# Mutating a minibinder against prefoldin subunit alpha

The target was prefoldin subunit alpha: MKAVYHASLANGSKAEELLKKDDQVSRGSITLVLASSLGIKEAGYFIIVDADENVLAKADQLLQDVAKRYEQGQEVLNKLQEQEQKAMEGFGSILG

The starting minibinder: GPEKLKSKIREIVILVLDFMAENPNLDKHLAQKIWWYLVLLVNIYKEVEKEDAEEKFEATAEELAELLKDESPEIAKEIIEIIKQ

This is the structural model for those sequences.
């Protein structure tokens, strides 16, 4: 399952550090993305955690003071997928 | 101009992909972040004619260099030198 959190610029590194220090959460997928890189009009970072539901509950606890669940998390996930799919053609062009 | 920006992006992407190929046991969180910034660079490469392409490139490449700083200071330095060309 995937959870999307939003953190300020000041808190993005702190949020990632908190997640990486936890043995359970750090075994999952943690992605830190600058919000502006997705063309979303938000300051700061999105943090995407892909893990089992019990691990995501742990991530909620760890991040409670530095980030919040993002209401439009599916939009963030869709834009990430869109950018990756678009890039696959370009990797061929660069390497070709 | 656009040709120079394309050259810089290509050079960085190849440099980092070679590094990843030579280091298959990288921490998976780091590898995922590197992959994301490569995706961003490739998409800038496809759109080098856009007004904000240079600004996006510099911001993206600087983040990638910072990301690699502890793992390979040499690669991080090369990225910064390419940005400044």
């Amino acid at each position: 399952m995937k959870a999307v959190y939003h953190a300020s610029l000041a808190n993005g590194s702190k949020a990632e550090e908190l997640l990486k220090k936890d043995d359970q959460v750090s075994r999952g997928s943690i992605t830190l993305v600058l919000a502006s890189s997705l063309g979303i009009k938000e300051a700061g970072y999105f943090i995407i955690v892909d893990a089992d539901e019990n691990v995501l509950a742990k991530a909620d606890q760890l991040l409670q003071d530095v980030a919040k669940r993002y209401e439009q998390g599916q939009e963030v996930l869709n834009k990430l997928q869109e950018q990756e799919q678009k890039a696959m053609e370009g990797f061929g062009s660069i390497l070709g | 101009g656009p040709e120079k920006l394309k050259s810089k992006i290509r050079e960085i992407v190849i440099l980092v992909l070679d590094f990843m190929a030579e280091n298959p046991n990288l921490d998976k969180h780091l590898a995922q972040k590197i992959w994301w910034y490569l995706v961003l660079l490739v998409n800038i490469y496809k759109e080098v004619e856009k007004e904000d392409a240079e600004e996006k490139f510099e911001a993206t490449a600087e983040e990638l260099a910072e990301l690699l700083k502890d793992e390979s200071p040499e690669i991080a330095k090369e990225i910064i030198e390419i940005i400044k060309q």

Nothing here was measured; every structure and outcome was a computed prediction.

## The binder's second helix

The first candidate carried Trp36Arg, replacing a tryptophan that rested against the target's Val33, Leu38, Leu80 and Gln83. With this mutation, the starting design was predicted to be outperformed, and the candidate became the parent, the design to build on. Arginine kept the Leu80 contact and hydrogen-bonded to target Ser37 and Gln83, suggesting that this patch rewarded polar partners.

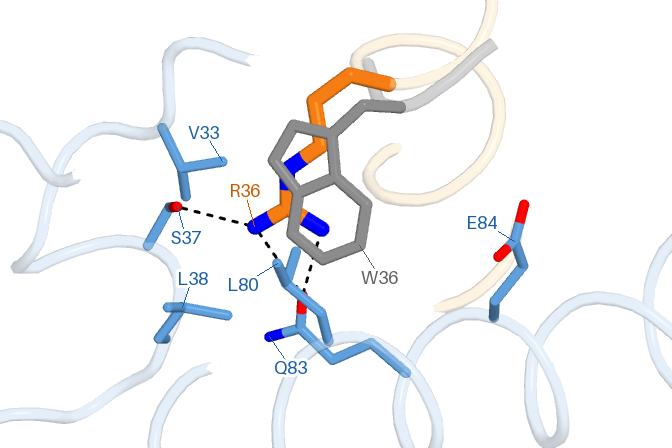
Trp36Arg beside target Ser37, Leu80 and Gln83, with the old side chain gray, the new one orange and target residues blue. Throughout, dashed lines are the polar contacts of just the one model drawn; a bond that most other predictions lack is treated as absent in the text.

Val42Gln changed a valine nestled among target Ala87, Gly90, Phe91 and Ile94. Its predicted effect on binding was strongly negative. No reliable bound arrangement emerged; perhaps glutamine was too long for so close an approach.

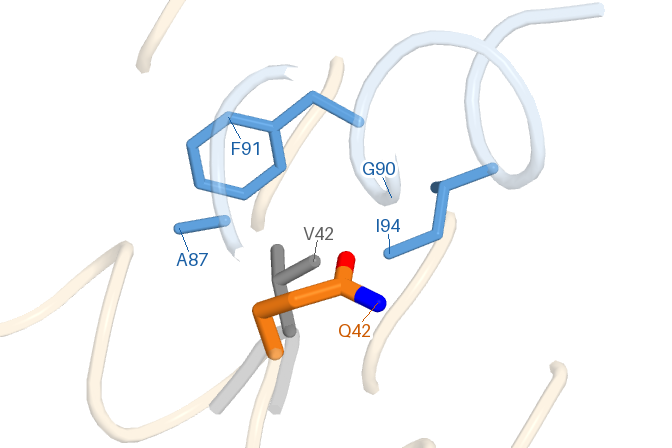
Val42Gln among target Ala87, Gly90, Phe91 and Ile94.

Asn43Leu replaced an asparagine hydrogen-bonded to the target backbone at Gln83 and Ala87. With leucine included, the binder was expected to outbind the parent, and it took over that role. Leucine lay against target Gln83, Lys86 and Ala87, where covering their hydrocarbon portions apparently outweighed the lost bonds.

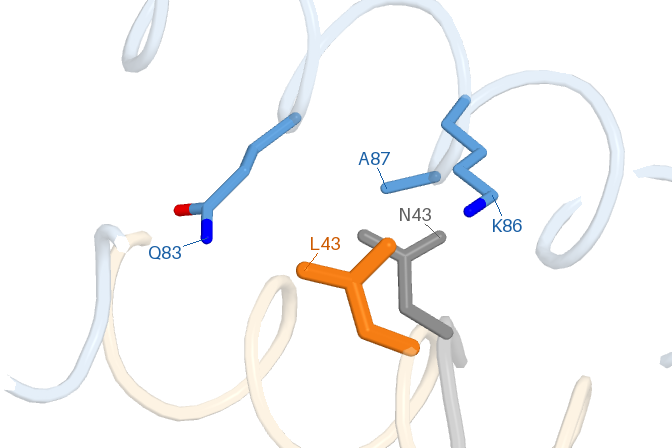
Asn43Leu against target Gln83, Lys86 and Ala87.

Gln32Asn and Lys46Met came together. The glutamine had hydrogen-bonded to target Ser29, while the lysine had bonded to the backbone of target Lys86, touched Gly90 and formed a salt bridge with Glu89. The pair seemed to enhance modelled affinity, and both were carried forward. Asparagine hydrogen-bonded to target Thr31 and the Ile30 backbone, and methionine gave up the salt bridge while leaning on Lys86 and Gly90. Either mutation, or both, could have been responsible.

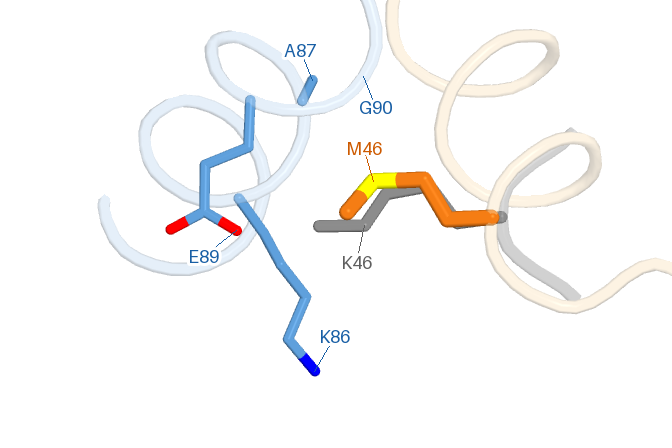
Lys46Met near target Lys86, Glu89 and Gly90.

Next, Asn32Tyr replaced that asparagine, and Val42Trp replaced the valine facing target Gly90 and Phe91. There was reason to expect much weaker binding from this pair. The binder could not be placed with confidence. Crowding at position 42 would fit the glutamine result, although tyrosine may have contributed.

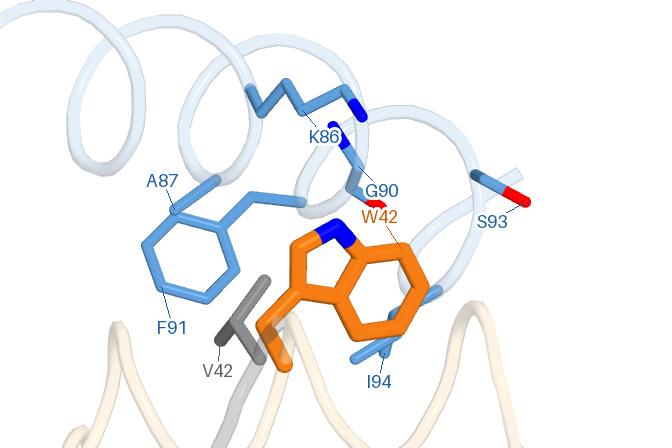
Val42Trp among target Ala87, Gly90, Phe91 and Ile94.

## Across both helices

On the first helix, Val13Glu altered a valine touching target Phe91 and Ile94. With this mutation, recognition was predicted to deteriorate. Glutamate still reached both residues, but binder Leu38 lost Phe91. Holding a charge against such oily side chains was probably costly.

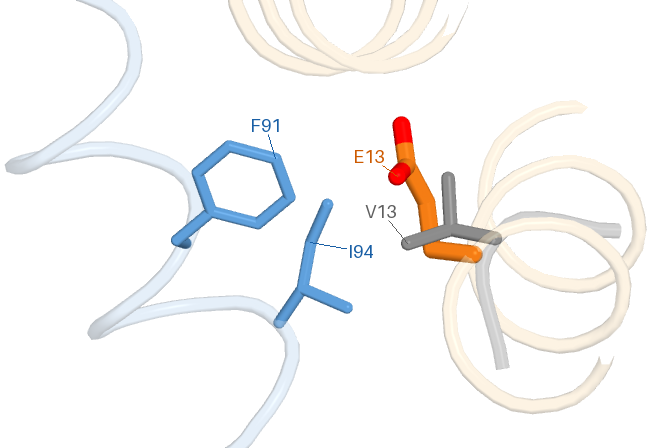
Val13Glu beside target Phe91 and Ile94.

Back on the second helix, Arg36Trp reinstated tryptophan where arginine bonded to target Ser37 and Gln83. The parent was predicted to be much the better binder. Tryptophan touched target Leu80 and Glu84 but made neither hydrogen bond, supporting the idea that those bonds mattered.

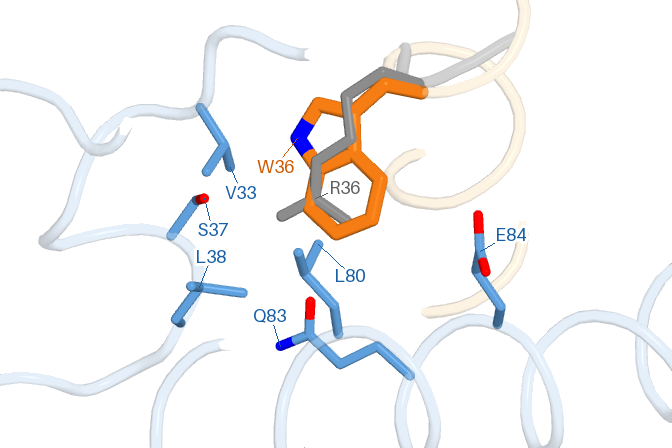
Arg36Trp near target Ser37, Leu80, Gln83 and Glu84.

Leu43Tyr exchanged the leucine lying on target Gln83, Lys86 and Ala87. The computed effect on binding was negative. Tyrosine missed Ala87, which both asparagine and leucine had reached, and binder Asn32 lost its bond to target Thr31. The larger ring may have seated poorly.

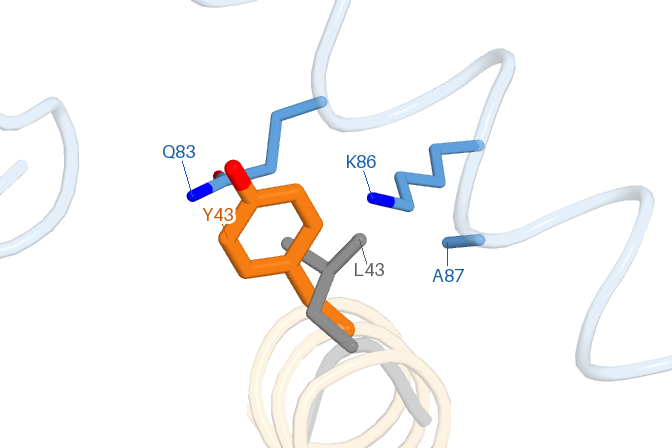
Leu43Tyr against target Gln83, Lys86 and Ala87.

His29Gln replaced a histidine that touched target Lys20, Ser26 and Ile30 and bonded to the Ser26 backbone. With glutamine included, the binder was expected to underperform the parent. Only the Lys20 contact survived, and binder Lys28 and Asn32 lost bonds to the target backbone, so the ring probably steadied this whole stretch.

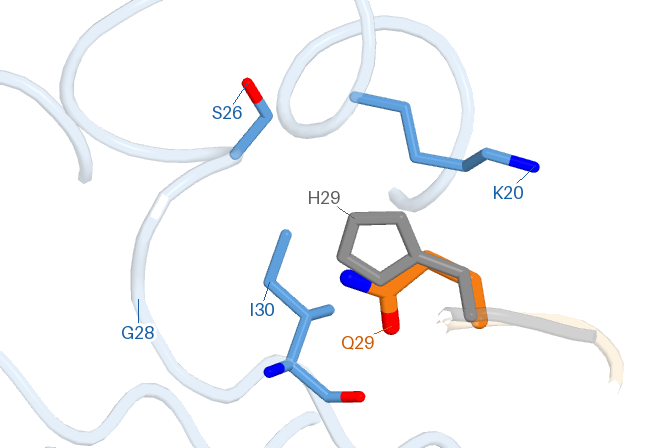
His29Gln near target Lys20, Ser26 and Ile30.

## The loop beyond the second helix

Glu47Lys reversed the charge of a residue that only grazed target Lys86. It seemed to leave predicted affinity intact, and the parent stayed. The new lysine found no lasting partner, suggesting that this position contributed little.

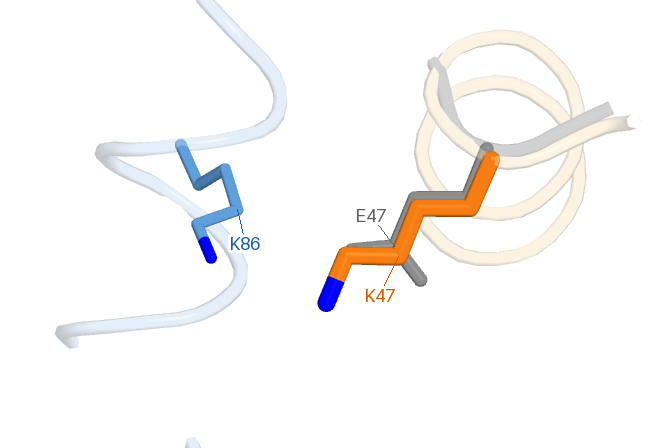
Glu47Lys near target Lys86.

## Around target Ala87, Phe91 and Ile94

Trp35Phe changed a second-helix tryptophan resting on target Phe91. There was reason to expect neither stronger nor weaker binding, and the parent was retained. Phenylalanine made the same contact, so a smaller aromatic apparently sufficed.

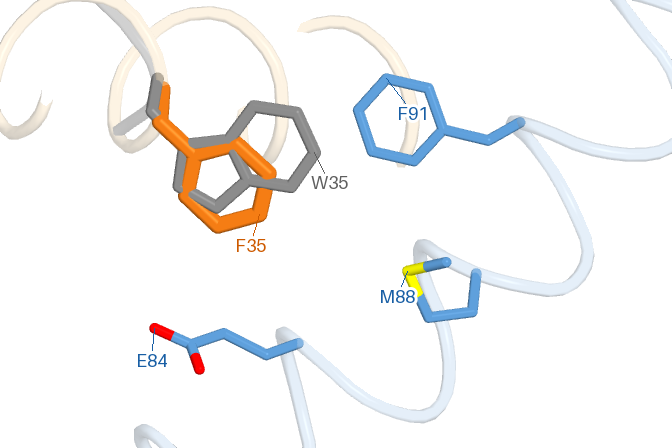
Trp35Phe beside target Glu84, Met88 and Phe91.

Val42Ser revisited the valine among target Ala87, Gly90, Phe91 and Ile94. Recognition was predicted to continue essentially unaltered, and valine stayed. Serine touched Ala87 and Phe91 and hydrogen-bonded to their backbones. Set beside glutamine and tryptophan, it suggested that small size mattered more here than hydrophobicity.

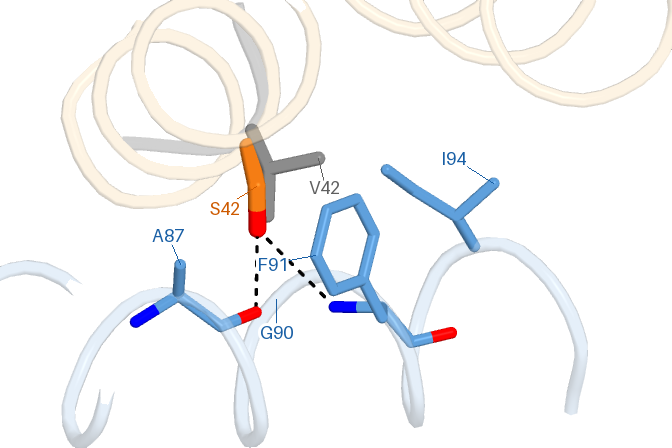
Val42Ser among target Ala87, Gly90, Phe91 and Ile94.

Leu17Phe replaced a first-helix leucine contacting target Phe91 and Leu95. The parent was roughly matched as a predicted binder and kept its place. Phenylalanine touched only Leu95, but perhaps offered comparable hydrophobic cover.

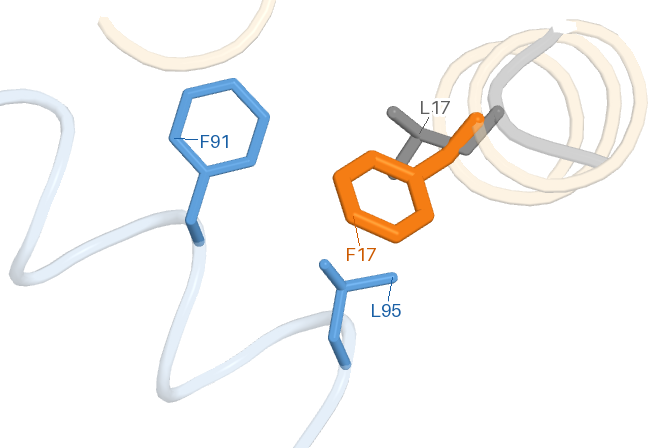
Leu17Phe beside target Phe91 and Leu95.

Val39Lys and Leu40Tyr changed second-helix neighbors, the valine touching target Glu84 and Ala87, the leucine target Ser37. Their joint effect on modelled binding was strongly negative. Lysine formed a salt bridge with Glu84 and touched target Ala87 and Phe91, whereas tyrosine had no stable contact, and binder Lys28 lost bonds to the target backbone. Added bulk may have shifted the helix, but neither mutation could be singled out.

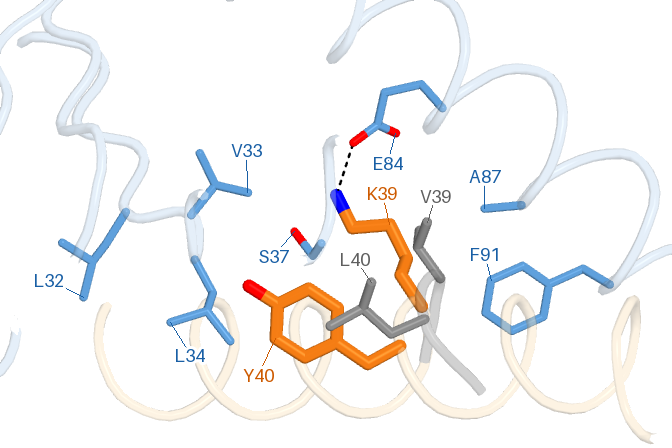
Val39Lys and Leu40Tyr near target Ser37, Glu84, Ala87 and Phe91.

Arg10Leu replaced a first-helix arginine that lay against target Ile94 and bonded to its backbone. With leucine included, the binder was predicted to underperform the parent. Leucine still touched Ile94 but could not supply the hydrogen bond, and binder Val13 and Ile14 both lost Ile94. Arginine had probably helped hold that end of the target in place.

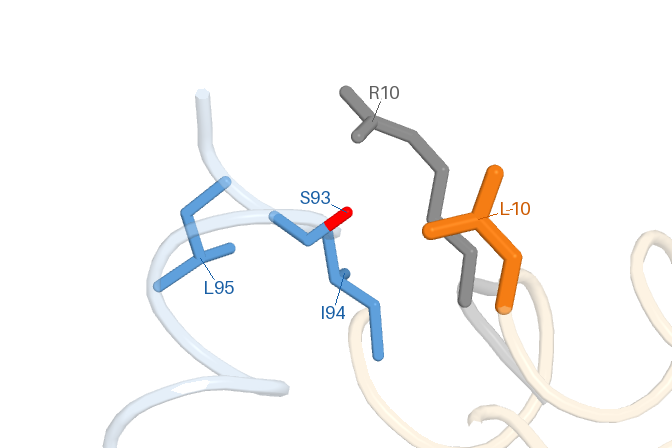
Arg10Leu beside target Ser93, Ile94 and Leu95.

Val39Ala shortened the valine against target Glu84 and Ala87. It seemed to diminish computed affinity. Alanine merely brushed target Ala87 and Phe91, and contacts elsewhere on both binder helices slipped. A lone methyl group probably left this space underfilled.

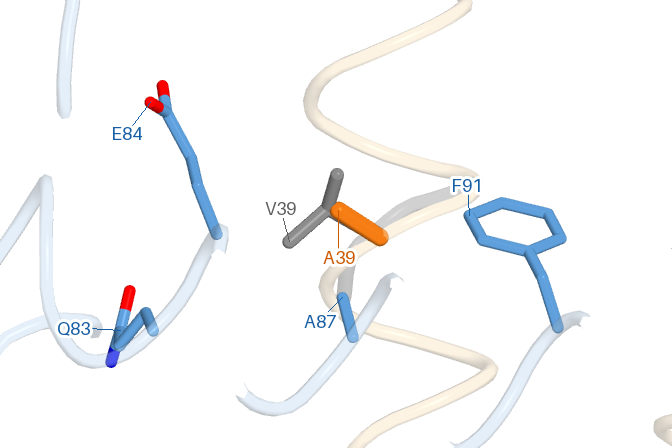
Val39Ala near target Glu84, Ala87 and Phe91.

## The whole interface

The best design overall combined Gln32Asn, Trp36Arg, Asn43Leu and Lys46Met. It was predicted to bind far better than the start, with a confidently modelled interface.

Its sequence: GPEKLKSKIREIVILVLDFMAENPNLDKHLANKIWRYLVLLVLIYMEVEKEDAEEKFEATAEELAELLKDESPEIAKEIIEIIKQ

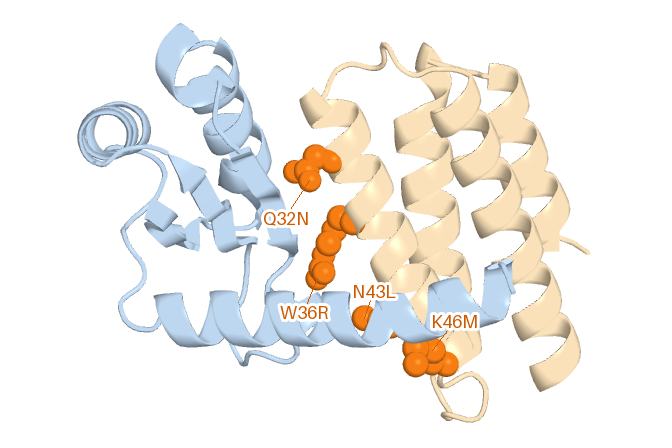
The final complex, with the target pale blue, the binder pale orange and side chains differing from the start as orange spheres.

So what did this target want? The predictions favored a largely nonpolar binder face against target Ala87, Gly90, Phe91 and Ile94. On the binder, that meant a small residue at 42, valine at 13 and 39, and leucine at 43. Around that face, they favored hydrogen bonders: Arg36 most clearly, along with Arg10 and His29. Asn32 and Met46 were supported only as a pair.

The predictions tolerated phenylalanine at binder position 17 or 35, serine at 42, and either charge at 47. They argued against long or bulky side chains at 42, tryptophan at 36, tyrosine at 43, a negative charge at 13, alanine at 39, and Lys39 together with Tyr40.